This site on a PqqD family protein from Thioclava mixes greasy side chains with aspartates and exposed backbone. A binder has to cover the nonpolar surface without leaving the polar groups stripped of water and unpaired. The binder here is a nanobody, numbered sequentially, as is the target. All structures and binding effects come from computation, not experiment.

Target: MNAMSQYRVRSECVACPYGDGVAILDLNSNAYFSLDSIGAIVWNLLGDEKSVEEIIDTISGAYSVPRDTVAEDVSVLLTDLHENGLVEAS

Starting nanobody: EVQLLESGGGEVQPGGSLRLSCAASGFIFRFHAMSWYRQAPGKQREWVSTINADGSTDYAESVKGRFTISRDNAKNTLYLQMSSLRAEDTAVYYCAKGKLGYAGPGEGSFDYWGQGTLVTVKP

Co-folded model of the target and the binder:
């Protein structure tokens, strides 16, 4: 049984490329977050309305790393982004 | 399972040098920021240094110029080269693993910790 949550980026958050990653500003709280190249892949695919499963597959495939390990790490990141108000459940 | 195993601690004279290592397993090491923390007897744990996935580094002011953090992604190993050691550097030193995806030092973003290695600076 699969109960994986889905997420989308909040419209109040603006992001721009920064180095190989992204910088994100929450316009409501003025909170600032920086994501590295892996975090940027997650963020950008959410912005393209990809599912969490598609994000995990993309990272696992691009870096030739075990899917289950990627899934665990991506889930932690998404939970953190949600708790910080950058993404919302969809 | 994430494991972080510190080694390299010991006794050293003031002004001496030590190199700490942290062997990491159970995660994709190269994707994560890694940090050293320390805890002296009777004190709260304090941050020492972070090395990010991209190799960039940052240091607590008390150790700048004396300590160097580095990583070997091929060996899944974190290092701390300590020099010009002082009595106040006496502590248990802990390796810490960062969460995936963050670019800078994640002060609240470290989710796994090793058991520590003792460094004692003695006369």

## Variant 1: G101K

G101K, in CDR3, is predicted to diminish binding sharply. The glycine makes a backbone-to-backbone hydrogen bond with target D36, whereas the lysine variant cannot be placed reliably. There may be little room for a side chain here.

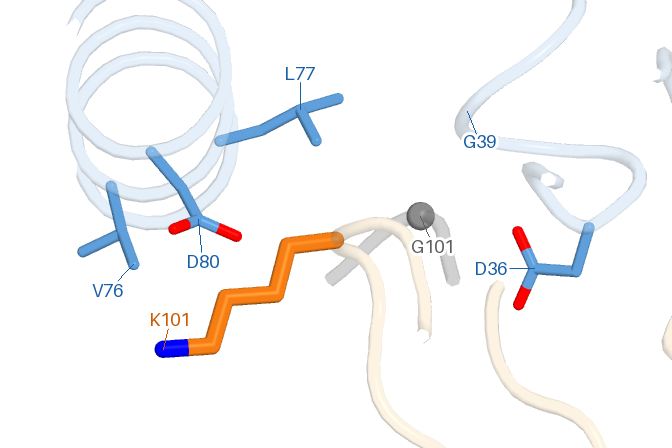
G101K near target D36 and D80, with the old residue gray, the new one orange and target residues blue. Throughout, dashed lines are the polar contacts of just the one model drawn; a bond that most other predictions lack is treated as absent in the text.

## Variant 2: R30I/G101Y

With R30I/G101Y, predicted affinity decreases. In CDR1, I30 rests on target Y63, which arginine only grazed. Y101 trades the D36 bond for contacts with target L35, L77, D80 and N84, but the binder shifts and its K99 loses a salt bridge to D80. The ring seems to fit only by displacing the binder.

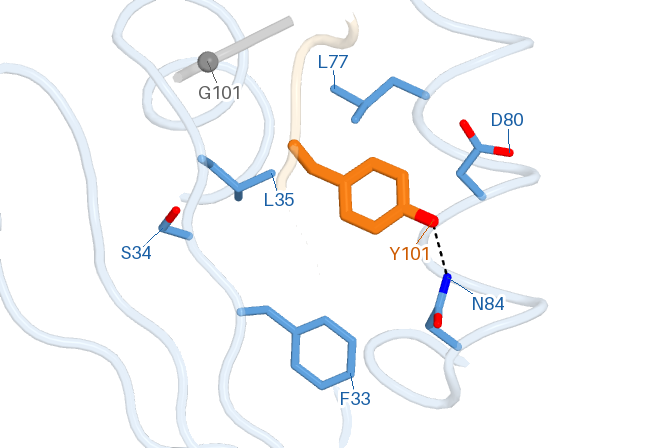
G101Y near target L35, L77 and N84, with the old binder overlaid on the new pose.

## Variant 3: H32Y/A53L/Y102L/G108S

H32Y/A53L/Y102L/G108S is predicted to diminish binding. Y32 preserves a hydrogen bond to target D73, L53 in CDR2 newly reaches target D36 and I38, and position 108 stays out of contact. In CDR3, L102 keeps target L77 but gives up tyrosine's packing and hydrogen bond with D80, a plausible cost that this combination cannot isolate.

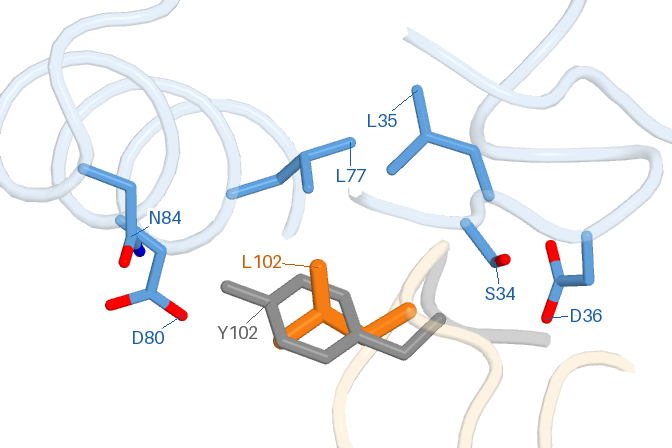
Y102L beside target L77 and D80.

## Variant 4: F31L

Predicted affinity increases with F31L, making this the best design so far. Both CDR1 side chains lie against target I38 and Y63. Leucine may suit this nonpolar patch better than a rigid ring, though the contacts do not explain the gain: binder H32 even loses its hydrogen bond, and K99 some packing.

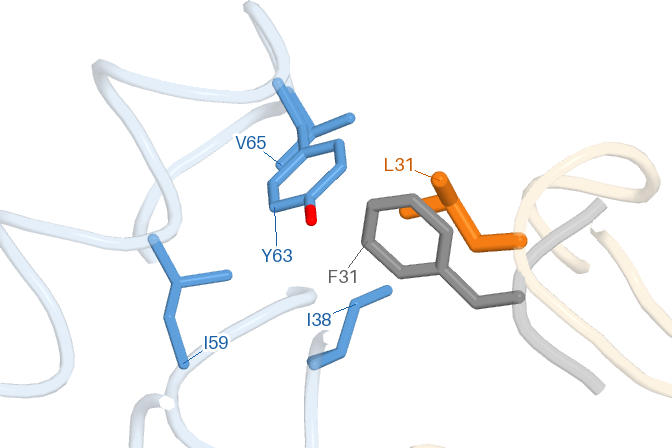
F31L among target I38, I59, Y63 and V65.

## Variant 5: A103T

Adding A103T in CDR3 decreases predicted affinity. Threonine retains alanine's backbone bond to target S34 and its contacts with S34, L35 and D36, but binder Y102 parts from target F33. The branched side chain may nudge the loop.

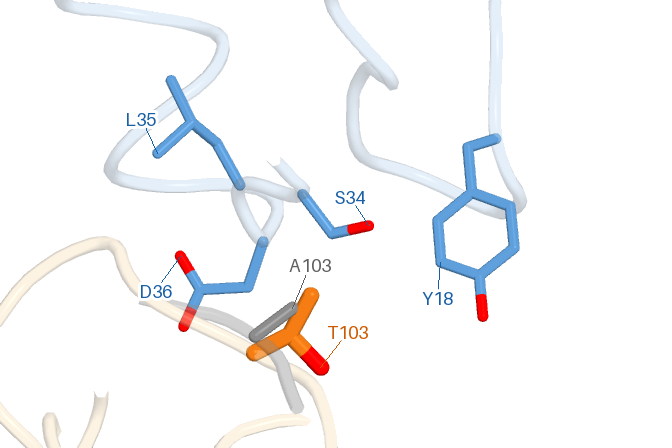
A103T alongside target S34, L35 and D36.

## Variant 6: I28W/L31M/K99R/A103I

I28W/L31M/K99R/A103I is predicted to diminish binding greatly. It alters two nonpolar CDR1 contacts, the salt bridge to target D80 and the residue paired with target S34. No dependable pose emerges. Added bulk is a possible cause, but no single change can be blamed.

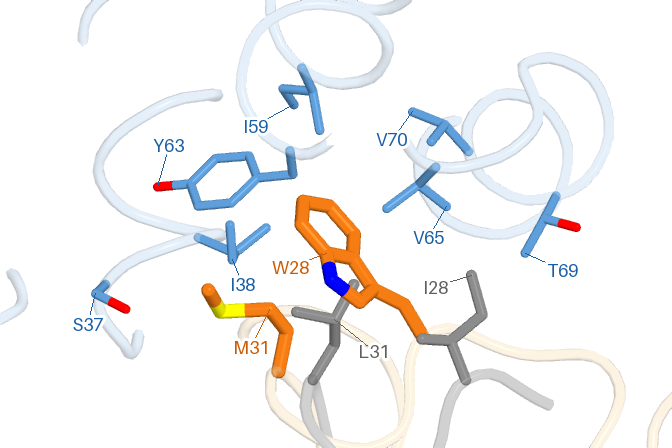
I28W and L31M near target I38, Y63, V65 and T69.

## Variant 7: H32R/K99Y/L100I/G101R

Predicted affinity decreases steeply with H32R/K99Y/L100I/G101R, and the binder sits differently. R32 forms salt bridges with target D36 and D73, Y99 takes over the backbone bond to D36, and R101 pairs with target S34. Residue 100 leaves target I38 and D73 for the area around F33 and L35. These contacts apparently cannot replace the original arrangement, including K99's salt bridge.

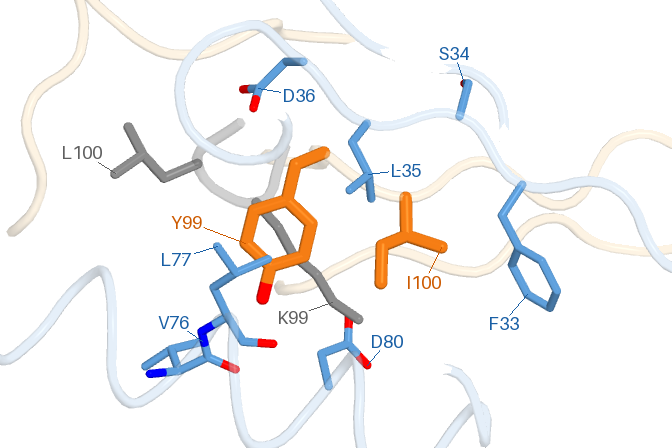
L100I and K99Y near target F33, L35 and D80, with the old binder overlaid on the new pose.

## Variant 8: L31F/N52S/K99R/A103S

L31F/N52S/K99R/A103S brings a large decrease in predicted affinity. F31 undoes the earlier substitution, S52 makes no lasting contact, and S103 hydrogen-bonds to target S34 but leaves L35. R99 only brushes target D80, so keeping the positive charge does not ensure the salt bridge survives.

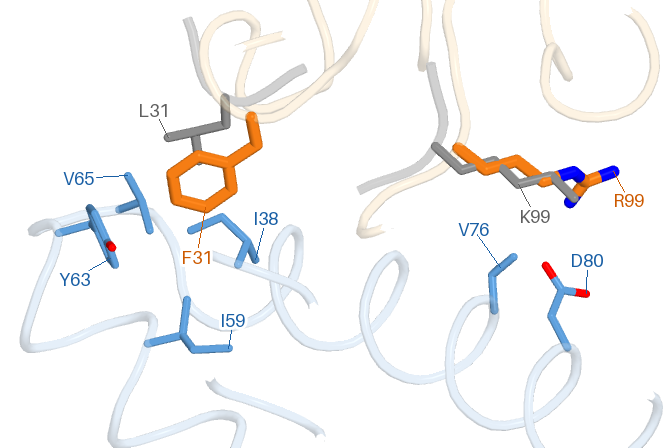
L31F and K99R with target I38, Y63, V76 and D80.

## Variant 9: I28Q/L31F

I28Q/L31F is predicted to diminish binding markedly. I28 nestles against target V65 and T69, whereas polar glutamine scarcely reaches the surface. F31 still covers target I38 and Y63. Losing a hydrophobic contact probably adds to the cost of restoring phenylalanine.

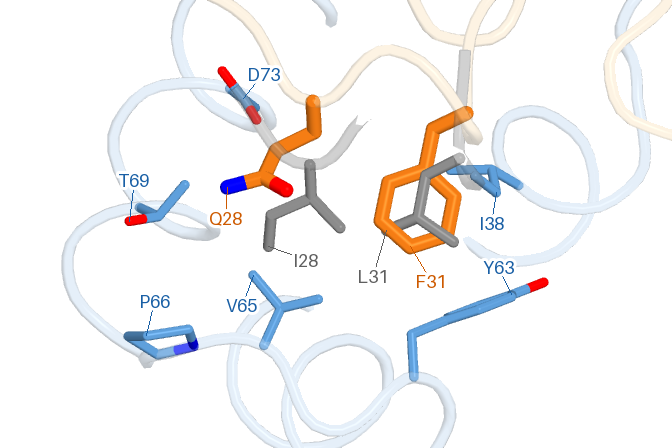
L31F and I28Q near target Y63, V65 and T69.

## Variant 10: Y102L

On its own, Y102L decreases predicted affinity. Leucine maintains contact with target F33 and L77, but has no hydroxyl to donate a hydrogen bond to D80 and no longer lies against it. That loss likely explains the result.

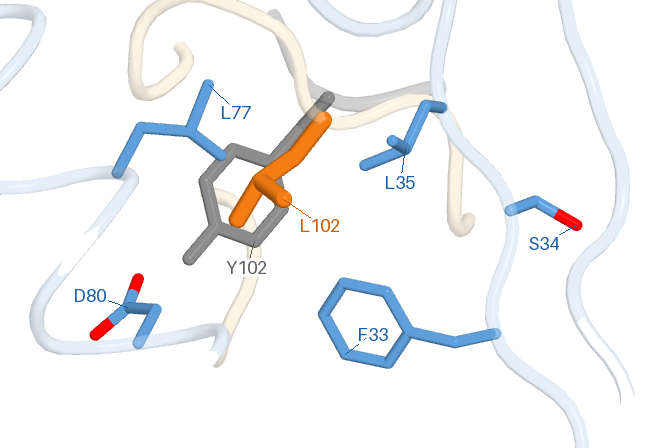
Y102L with target F33, L77 and D80.

## Variant 11: A53L/S56N/Y102L/S109Y

A53L/S56N/Y102L/S109Y is predicted to boost binding, and all four changes join F31L in the best design so far. Three previously idle positions engage: L53 covers target D36 and I38, N56 hydrogen-bonds to target D20, and Y109 bonds to the backbone of target S34. Binder D54 also gains contacts with target D20 and S37. The broader interface, much of it from CDR2, appears to outweigh L102's missing bond to D80 and some lost packing by A103.

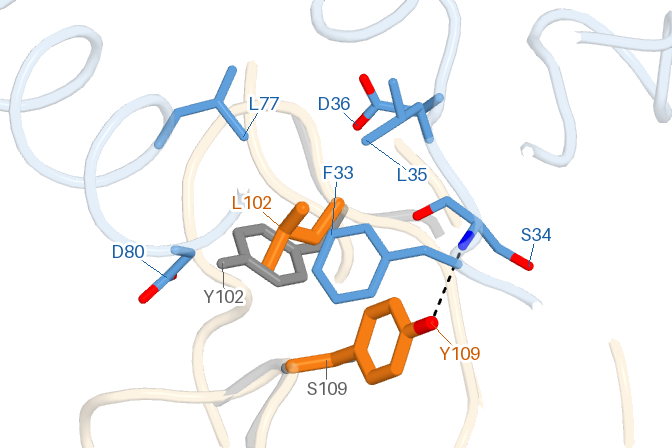
Y102L and S109Y near target F33, S34 and L77.

## Variant 12: D54N/L100Y

Predicted affinity decreases drastically with D54N/L100Y, and no reliable pose is found. Beforehand, D54 hydrogen-bonds to target S37 and L100 sits against target I38 and D73. Tyrosine may be too large for that spot, though this pair alone cannot separate the two effects.

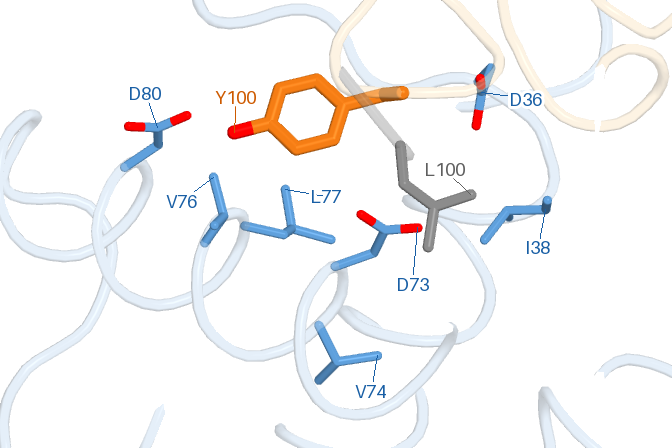
L100Y near target I38 and D73, with the variant overlaid on the earlier pose.

## Variant 13: Y109S

Y109S leaves predicted affinity about the same, so Y109 stays. Serine drops the CDR3 tyrosine's contacts with target S34, while binder A103 settles back onto S34 and L35, perhaps compensating. This points to the CDR2 changes as the likelier source of variant 11's gain.

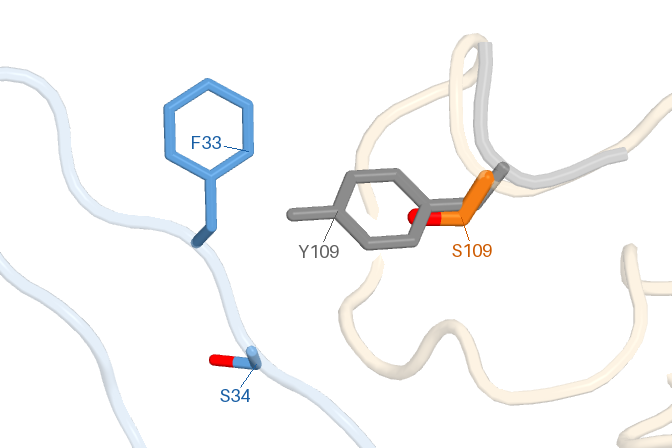
Y109S beside target F33 and S34.

## Variant 14: L31M/G101H

L31M/G101H is predicted to diminish binding severely. It replaces the leucine on target I38 and Y63 and the glycine bonded to target D36, leaving no trustworthy pose. Histidine is the stronger suspect, since every variant replacing G101 has fared worse.

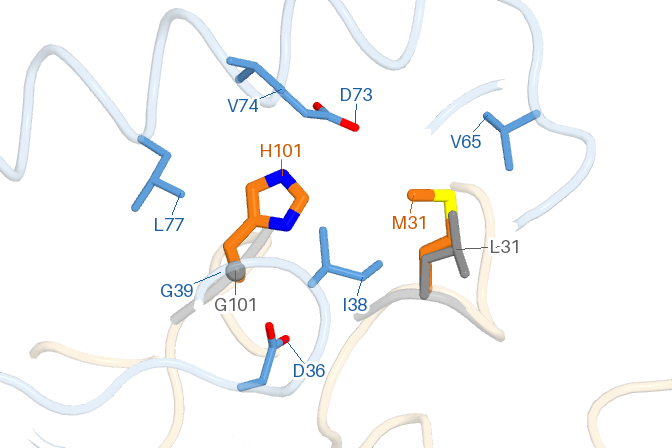
G101H and L31M near target D36, I38 and V65.

## Variant 15: D54N

With D54N alone, predicted affinity is essentially unchanged, and D54 is kept. Asparagine preserves the bond to target S37 and turns a like-charge encounter with target D20 into a hydrogen bond. The contacts do not explain why this brings no benefit, but the result implicates L100Y in variant 12.

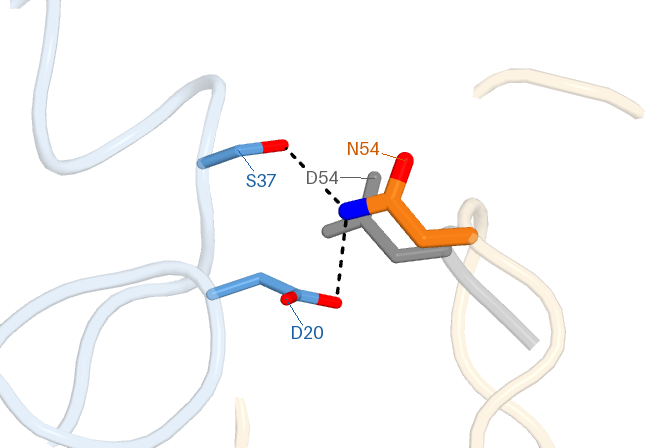
D54N with target D20 and S37.

## Variant 16: N52T/F110Y

Predicted affinity increases with N52T/F110Y, and both changes are kept. Neither position, in CDR2 and CDR3 respectively, touches the target steadily before or after. Binder A103 loses contact with target D36 and its backbone-to-backbone pairing with S34, though its backbone still bonds to that serine. The contacts leave the gain unexplained; an effect on loop shape is possible.

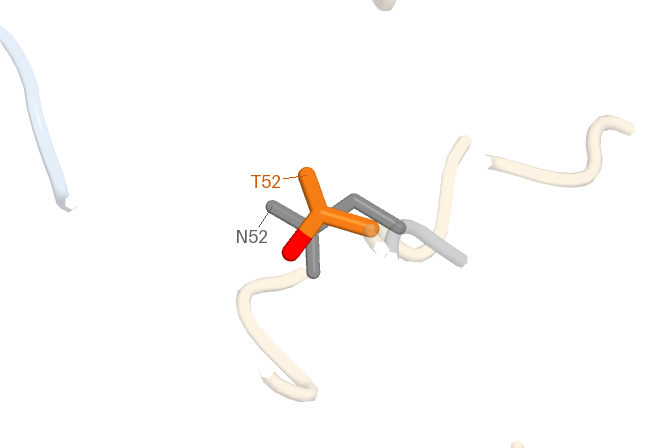
N52T, with no target residue close enough to draw.

## Variant 17: D58V

D58V makes no appreciable difference to predicted affinity and is not adopted. This CDR2 aspartate only skims target Y18, and valine makes no stable contact, consistent with a peripheral position. Binder A103 loses its remaining bond to target S34 without evident cost.

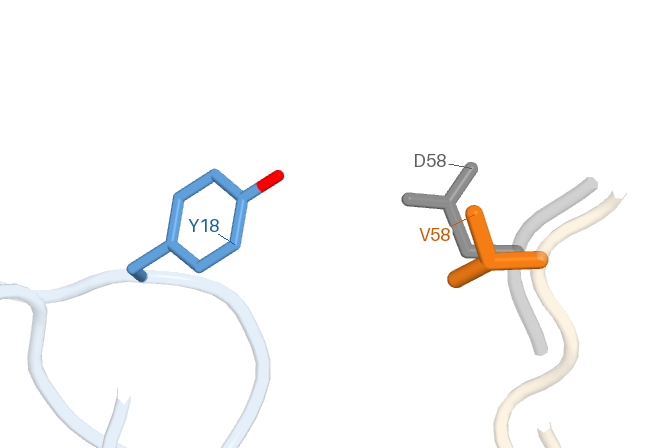
D58V near target Y18.

## What the predictions favor

The best design overall is variant 16, which carries F31L/N52T/A53L/S56N/Y102L/S109Y/F110Y. Its interface is modelled with confidence, and it is predicted to bind far better than the start.

Final nanobody: EVQLLESGGGEVQPGGSLRLSCAASGFIFRLHAMSWYRQAPGKQREWVSTITLDGNTDYAESVKGRFTISRDNAKNTLYLQMSSLRAEDTAVYYCAKGKLGLAGPGEGYYDYWGQGTLVTVKP

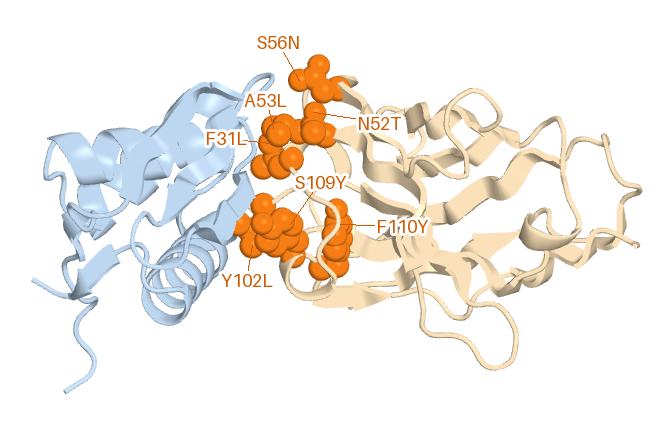
The final complex, with the target pale blue, the binder pale orange and side chains that differ from the start as orange spheres.

The predictions favor aliphatic side chains on the target's nonpolar surface: binder I28 against V65 and T69, and leucines at 31, 53 and 100 around target I38. In CDR3, they favor glycine at 101 for backbone pairing with target D36, lysine at 99 for the salt bridge to target D80, and a small alanine at 103. Position 102 covers target F33 and L77; tyrosine beats leucine in a direct comparison, although the final design carries leucine.

Polar CDR2 residues extend the interface to target D20 and S37, with asparagine at 56 and either aspartate or asparagine at 54. T52 and Y110 help as a pair for unclear reasons, while Y109 is dispensable. The clearest thing to avoid is a large side chain at 101. Tyrosine at 100, glutamine at 28 and arginine at 99 also look unfavorable, though each appears only alongside other changes.